Substitutions in a nanobody against ribonuclease P protein component

The target was the ribonuclease P protein component from Bacteria candidate phyla: MLQKRYRLPPRLFNYIYDKGKKFRNEYGMLIATSYSSDITPKFGFVVSKKIGDAPDRHRMTRLLRVIVHESIEEFDLKDNGYIYEYIAFRFCDDYHELKKSFQKLLKKSIEYEKSNTLDN

Starting nanobody, numbered sequentially along the chain: QVQLQESGGGLVQAGGSLRLSCAASGISIEYAALAWYRQTPGKQRERIAIINVLSGPKYVDSVKGRFTISRDDAKNTMYLQMNSLIPEDTAVYYCNLLGHIGTKLRKFWGRGTQVTVSS

The predicted pose of the binder on its target:
């Protein structure tokens, strides 16, 4: 379960979409941007009605929250100061497939973030 | 062109209060991370307060309970209310904004304003 301190508030979803770098595959798109060194990372999920009915969407969102919780530890993200939005393109309820797909995008975003913060 | 302009500094007696303002132009503060720093001669700048849209204000221990950072998005301005001032608060105070220009996160500084607290 993804703890509340890692959840992206809804008012930032459009901001990330506009300002963040987009990484996509056939399952979805991860949008990421640096925000502040003083935050825990925030993750938000968009699993729209195009993905499936309400039970399926809720199940997929729950899987994504588990995957993110695990990914924060596995990739040592607790202090990275990033905010993320994940937009699902298709339904997936296979934990292993969804985790593999999500983490490929996350790895690309981590490689990009090395050059994304500037000092004056 | 992004600019930050501090105001409200000056000389004040110990125990007194000052309110610093930082007006931003060329960038909206709405989604920015905003901070106040201070610097005494011979020392590095110290961040004393920060506020952003994701969390409430945070302070270093030396100012906690005496200083309050705030923001007014409609005026595109942030503030530092400084109460119960002591001579150790004497410093140049800088506002700092971390915000996006396009897709790139950028850091901006004001020119600084002197605060002097007499005993």
């Amino acid at each position: 379960m993804l703890q509340k301190r890692y959840r992206l508030p809804p008012r930032l979803f459009n901001y990330i979409y506009d300002k963040g770098k987009k990484f996509r595959n056939e399952y979805g798109m991860l949008i990421a941007t640096s925000y502040s060194s003083d935050i825990t990372p925030k993750f938000g999920f968009v699993v729209s009605k195009k993905i499936g009915d309400a039970p399926d969407r809720h199940r997929m969102t729950r899987l994504l929250r588990v995957i993110v919780h695990e990914s924060i530890e596995e990739f040592d993200l607790k202090d990275n100061g990033y905010i993320y939005e994940y937009i699902a393109f298709r339904f997936c309820d296979d934990y292993h497939e969804l985790k593999k797909s999500f983490q490929k995008l996350l790895k690309k975003s981590i490689e990009y973030e090395k050059s994304n913060t500037l000092d004056n | 062109q992004v600019q930050l302009q501090e105001s409200g500094g000056g000389l004040v007696q110990a125990g007194g209060s000052l309110r610093l303002s930082c007006a931003a132009s060329g960038i909206s503060i709405e989604y920015a991370a905003l901070a106040w720093y201070r610097q005494t001669p011979g020392k590095q700048r110290e961040r004393i307060a920060i506020i952003n849209v994701l969390s409430g204000p945070k302070y270093v221990d030396s100012v906690k309970g005496r200083f309050t950072i705030s923001r007014d998005d409609a005026k595109n301005t942030m503030y530092l209310q400084m109460n119960s001032l002591i001579p150790e608060d004497t410093a140049v105070y800088y506002c700092n904004l971390l915000g996006h220009i396009g897709t790139k996160l950028r850091k901006f500084w004001g020119r600084g304003t002197q605060v002097t607290v007499s005993s």

All structures and outcomes here were computed, and none was measured in an experiment.

1. The first variant combined L105F and K107L in the binder's CDR3. Leu105 lay against the target's Ser34 and Tyr35, while Lys107 had no lasting contact. The pair was predicted to bind far worse than the starting design, which remained the working design. The model could not place the variant reliably, leaving the roles of the added ring and lost charge unresolved.

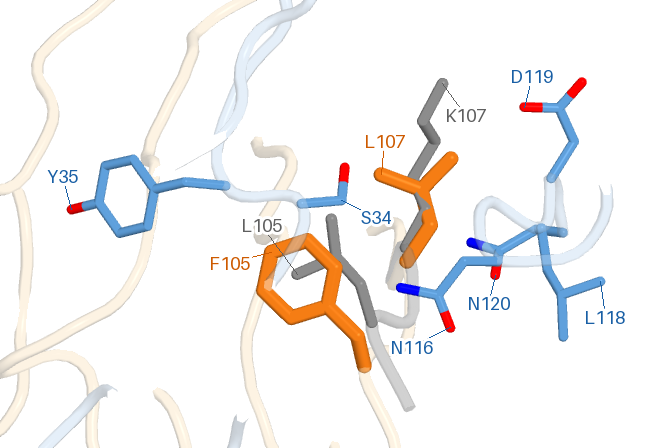
L105F and K107L overlaid on the earlier pose near target Ser34, Tyr35 and Asn116, with old side chains gray, new ones orange and target residues blue. In every panel, a dashed line is a polar contact in that particular model; the text counts only contacts that most of the models share.

2. Next came I50V and G102Q. Ile50, in CDR2, rested on the target's Asp38, and Gly102, in CDR3, grazed its Lys19. This variant came out far behind in the prediction, with no dependable pose. Valine may have covered too little surface, or the loop may have needed glycine's flexibility.

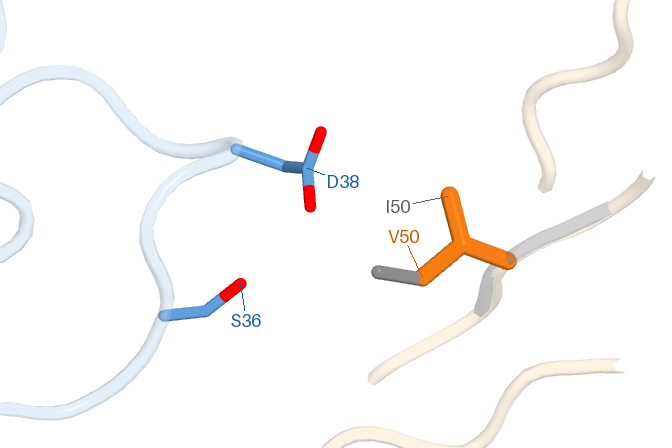
I50V overlaid on the earlier pose beside target Ser36 and Asp38.

3. Y31H was paired with L105Y. Tyr31, in CDR1, packed against target Leu12 and Tyr15 and made a backbone hydrogen bond to Tyr35, which Leu105 also touched. By the model, binding became much less likely, and the pose was uncertain. Both replacements were more polar, perhaps a poor match for these largely hydrophobic partners.

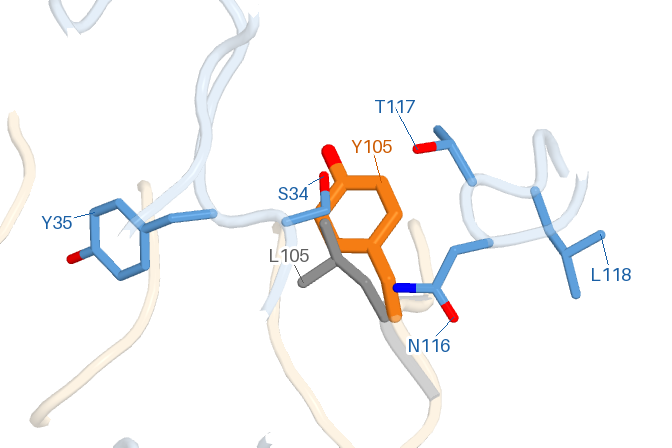
L105Y overlaid on the earlier pose near target Ser34, Tyr35 and Asn116.

4. G102T and F108S altered a glycine that brushed target Lys19 and a phenylalanine with no regular target contact. The combination was predicted to be very harmful, and no convincing complex emerged. Branched threonine could have strained CDR3, or losing the ring could have removed the loop's internal support.

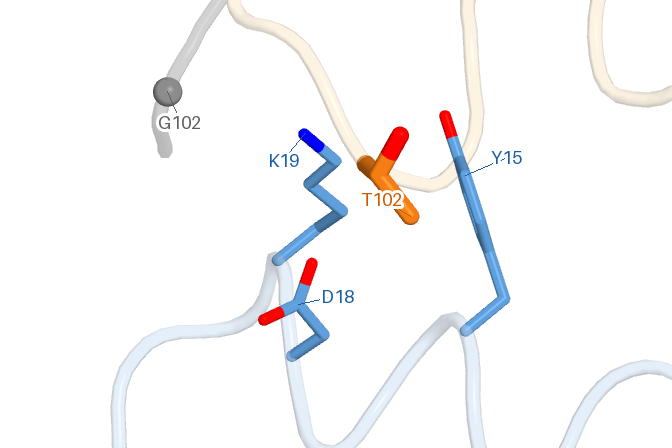
G102T overlaid on the earlier pose near target Tyr15, Asp18 and Lys19.

5. Y31N replaced the ring resting on target Leu12 and Tyr15, while R106Y changed an arginine that had no steady partner on the target. The variant was far inferior by the score and lacked a reliable pose. Lost aromatic packing was a plausible cause, though R106Y could have contributed.

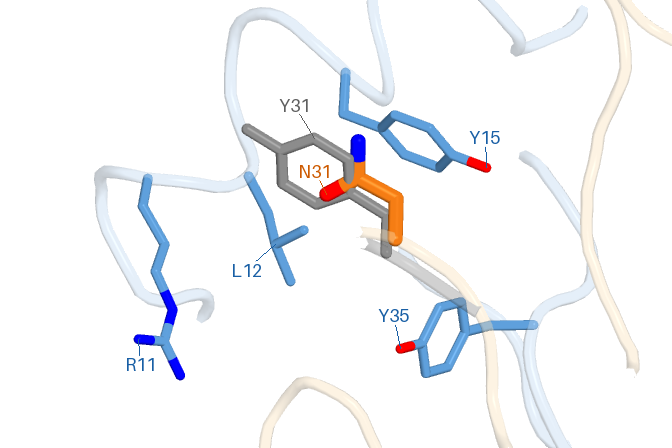
Y31N overlaid on the earlier pose near target Leu12, Tyr15 and Tyr35.

6. A33T was combined with L105F. Ala33, in CDR1, only skimmed target Tyr35 and Ser36, and Leu105 contacted Ser34 and Tyr35. The prediction came out about level, so the working design stayed. Thr33 hydrogen-bonded to the Tyr35 backbone and packed on Ser36, while Phe105 kept leucine's partners. However, the binder's Lys58 lost its hydrogen bond to the target's Asp38 backbone, so gains and losses may have cancelled.

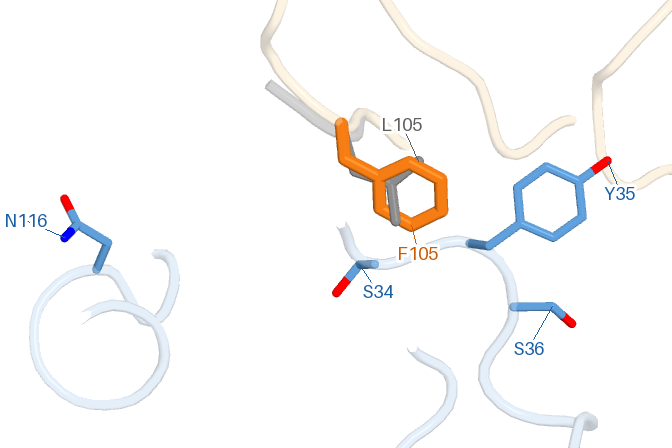
L105F beside target Ser34, Tyr35, Ser36 and Asn116.

7. L105V and K107Y changed the leucine on target Ser34 and Tyr35 and the lysine without a stable contact. Predicted binding fell sharply, and the model settled on no clear pose. Valine may have been too short to reach leucine's partners, but its effect could not be separated from the tyrosine's.

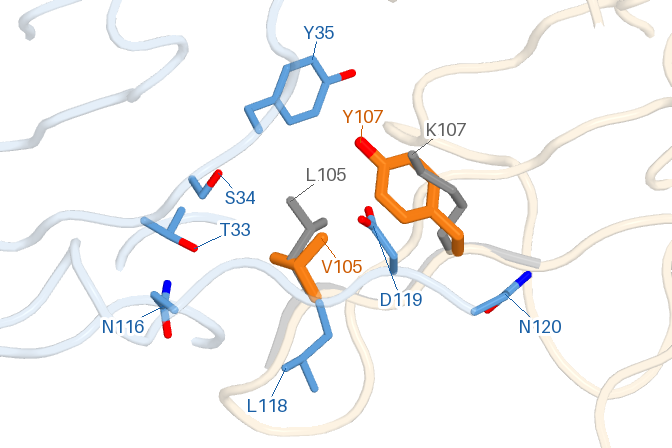
L105V and K107Y overlaid on the earlier pose near target Ser34, Tyr35 and Asn116.

8. V53I was tried with K107N. Val53, in CDR2, packed against target Arg11 and Leu12 and made a backbone hydrogen bond to Arg11; Lys107 had no consistent partner. This variant was predicted to bind better and became the working design. Ile53 kept the packing, with the backbone hydrogen bond now going to Tyr35, and Asn107 made no steady contact. Isoleucine's extra carbon may have improved the fit, although neither substitution was tested alone.

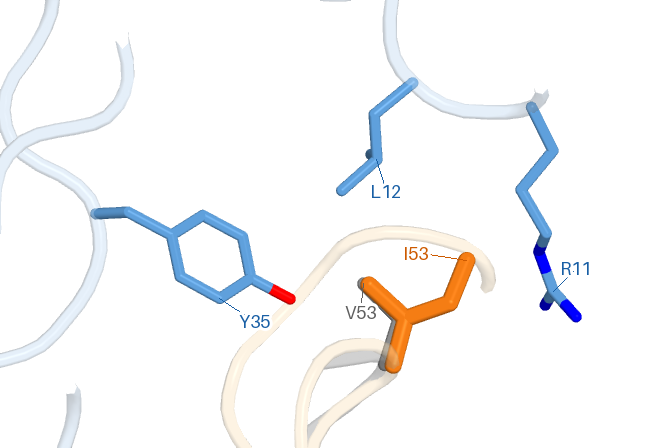
V53I beside target Arg11, Leu12 and Tyr35.

9. Y31N was then made by itself, replacing the tyrosine that spanned target Leu12 and Tyr15. It came out far behind the working design in the prediction. Asn31 retained the Tyr15 contact and the backbone hydrogen bond to Tyr35 but no longer reached Leu12. A large ring therefore seemed to supply packing that a short amide could not.

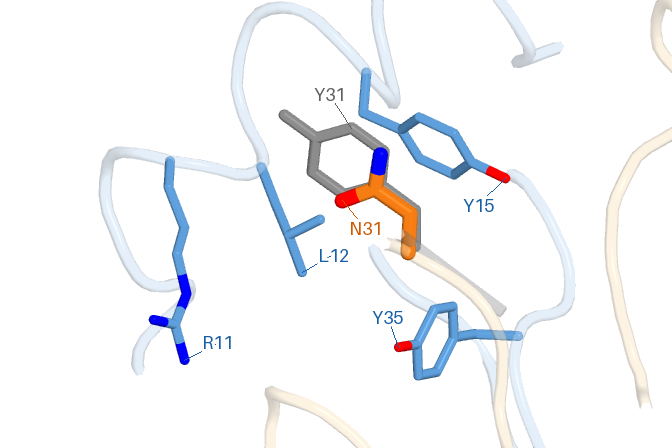
Y31N beside target Arg11, Leu12, Tyr15 and Tyr35.

10. Y31S and I53E changed residues that both leaned on target Leu12, with Tyr31 also touching Tyr15 and Ile53 touching Arg11. The model judged binding much less likely and found no trustworthy pose. Glutamate might in principle have paired with Arg11, but stripping hydrophobic cover from Leu12 probably outweighed any such attraction.

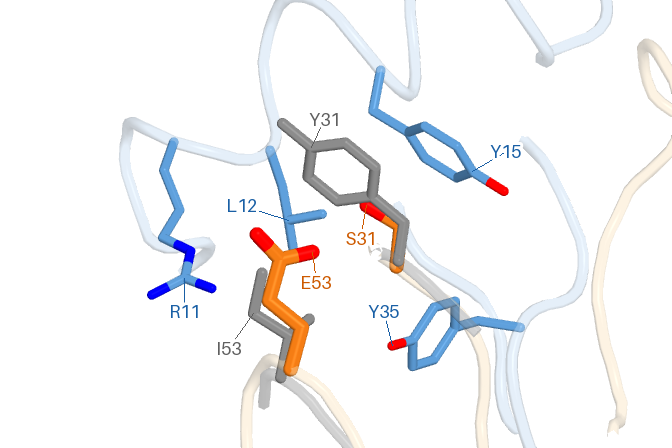
Y31S and I53E overlaid on the earlier pose near target Arg11, Leu12 and Tyr15.

11. L105F, on its own, replaced the leucine against target Ser34 and Tyr35. The substitution was predicted to be harmful. Phe105 touched the same residues, but the binder's His100 lost its hydrogen bond to the Ser34 backbone while gaining packing on target Thr33. The bulkier ring may have nudged this neighbor out of position.

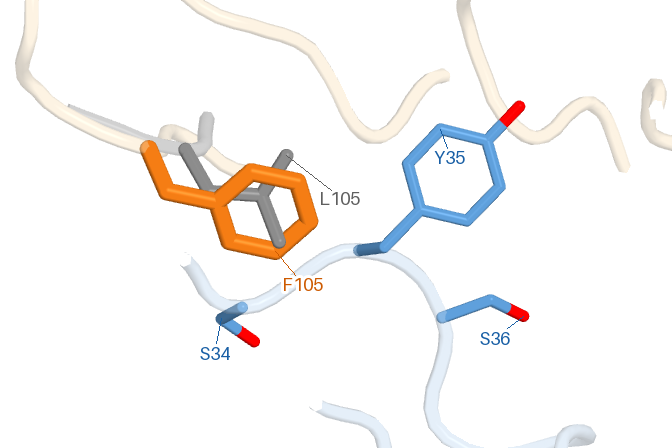
L105F beside target Ser34, Tyr35 and Ser36.

12. A33S added a hydroxyl to the alanine that lightly touched target Tyr35 and Ser36. The variant was superior by the score and became the working design, alongside Ile53 and Asn107. Ser33 touched the same residues just as lightly, so the contacts did not explain the gain.

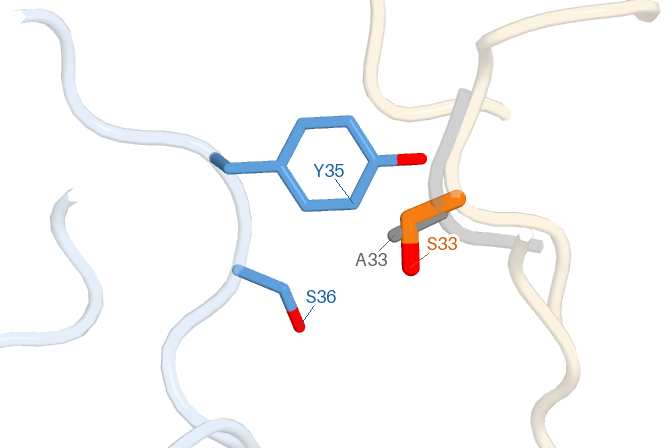
A33S beside target Tyr35 and Ser36.

13. I50F was combined with L98A. By this stage Ile50 only grazed target Ser36 and Asp38, while Leu98, in CDR3, brushed Tyr35 and Ser36. The pair came out ahead in the prediction, and both were carried forward. Phe50 packed on Asp38, Ala98 had no persistent contact, and the binder's Lys58 gained a salt bridge to Asp38. The ring may have steadied that charge pair, or the smaller alanine may have let the surfaces settle together.

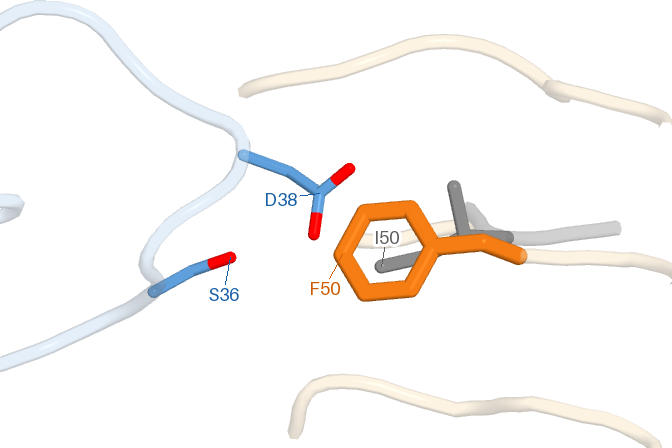
I50F beside target Ser36 and Asp38.

14. S33M put a long side chain in place of the serine skimming target Tyr35 and Ser36. It was predicted to bind far worse. Met33 brushed Ser36 and Asp38, and the binder's Lys58 lost both its salt bridge and its hydrogen bond to Asp38. Methionine probably crowded this loop. The same hydrogen bond had vanished in the variant carrying Thr33, consistent with limited room here.

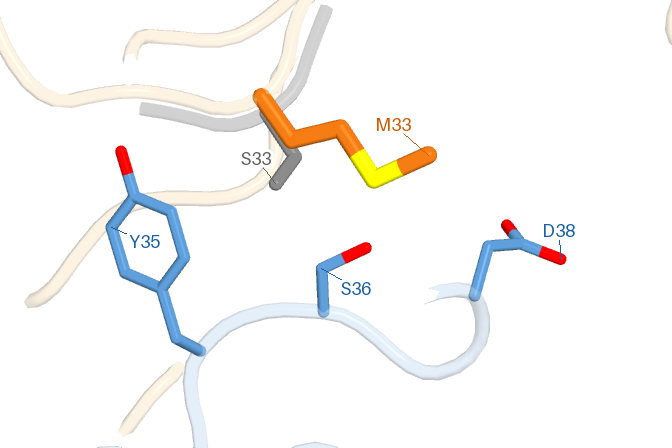
S33M beside target Tyr35, Ser36 and Asp38.

15. N52Y and L105R replaced residues that both packed on target Tyr35, with Leu105 also meeting Ser34. By the model, the variant was far less likely to bind, and its placement was unreliable. Both new side chains were larger and may have crowded Tyr35, while arginine also brought charge into a packing contact.

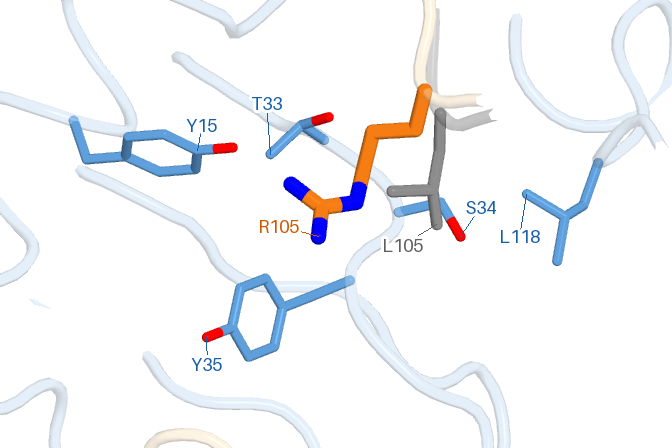
L105R overlaid on the earlier pose near target Thr33, Ser34 and Tyr35.

16. L54Q was paired with H100K. Leu54, in CDR2, nestled among target Pro9, Leu12, Tyr35, Ile39 and Lys42. His100 hydrogen-bonded to Tyr15, Thr33 and the Ser34 backbone, and packed on Tyr15 and Lys19. The pair was predicted to be severely harmful and gave no credible pose. Glutamine likely suited the greasy pocket poorly, and lysine was unlikely to reproduce histidine's hydrogen-bond geometry; either could have been responsible.

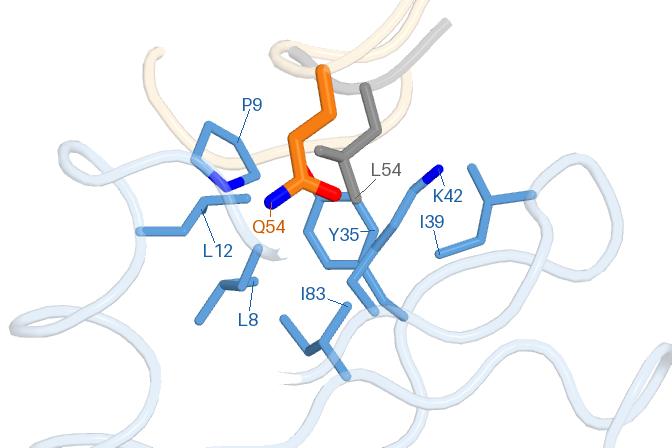
L54Q overlaid on the earlier pose among target Pro9, Leu12, Tyr35, Ile39 and Lys42.

17. S33A and F50I restored the starting residues where Ser33 grazed target Tyr35 and Ser36 and Phe50 rested on Asp38. The variant fell far behind in the prediction. Ala33 and Ile50 kept those contacts, but the salt bridge from binder Lys58 to Asp38 disappeared. Since Ala98 was still present, it evidently could not sustain that bridge without Ser33, Phe50 or both.

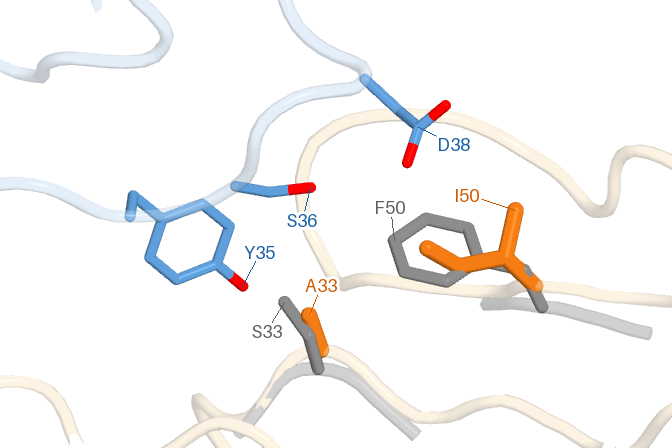
F50I and S33A beside target Tyr35, Ser36 and Asp38.

The best design overall was variant 13, carrying A33S, I50F, V53I, L98A and K107N. It was predicted to bind far better than the start, with a confidently modelled interface. Its sequence was: QVQLQESGGGLVQAGGSLRLSCAASGISIEYASLAWYRQTPGKQRERIAFINILSGPKYVDSVKGRFTISRDDAKNTMYLQMNSLIPEDTAVYYCNLAGHIGTKLRNFWGRGTQVTVSS

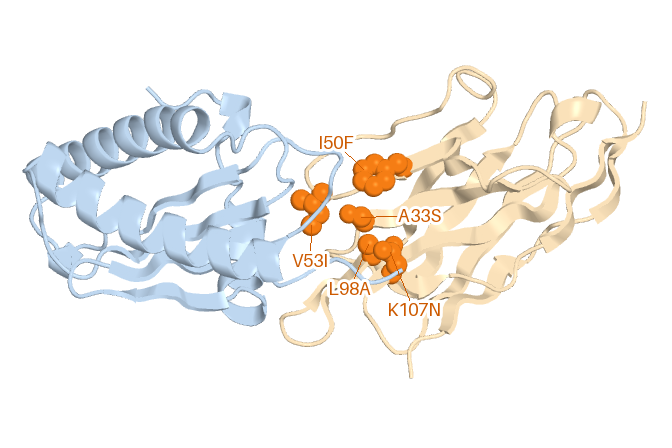
The whole final complex, with the target pale blue, the binder pale orange and side chains differing from the start as orange spheres.

The predictions favored hydrophobic cover around the target's Leu12 and Tyr35: a large aromatic at binder position 31, isoleucine at 53 and leucine at 54 and 105, with Asn52 also against Tyr35. In CDR3, His100 supplied hydrogen bonds to target Tyr15, Thr33 and Ser34, while Thr103 rested on Lys19 and Lys104 hydrogen-bonded to Asn116. At the target's Asp38, the favored arrangement was positive charge from binder Arg47 and Lys58, with Phe50 packed alongside and a small serine at 33.

The predictions argued against a short polar residue at binder position 31, a long side chain at 33 and phenylalanine at 105. Variants that replaced Asn52, Leu54, His100 or Gly102, or put a charge at 53, also fared badly, although each carried a second substitution that may have shared the blame.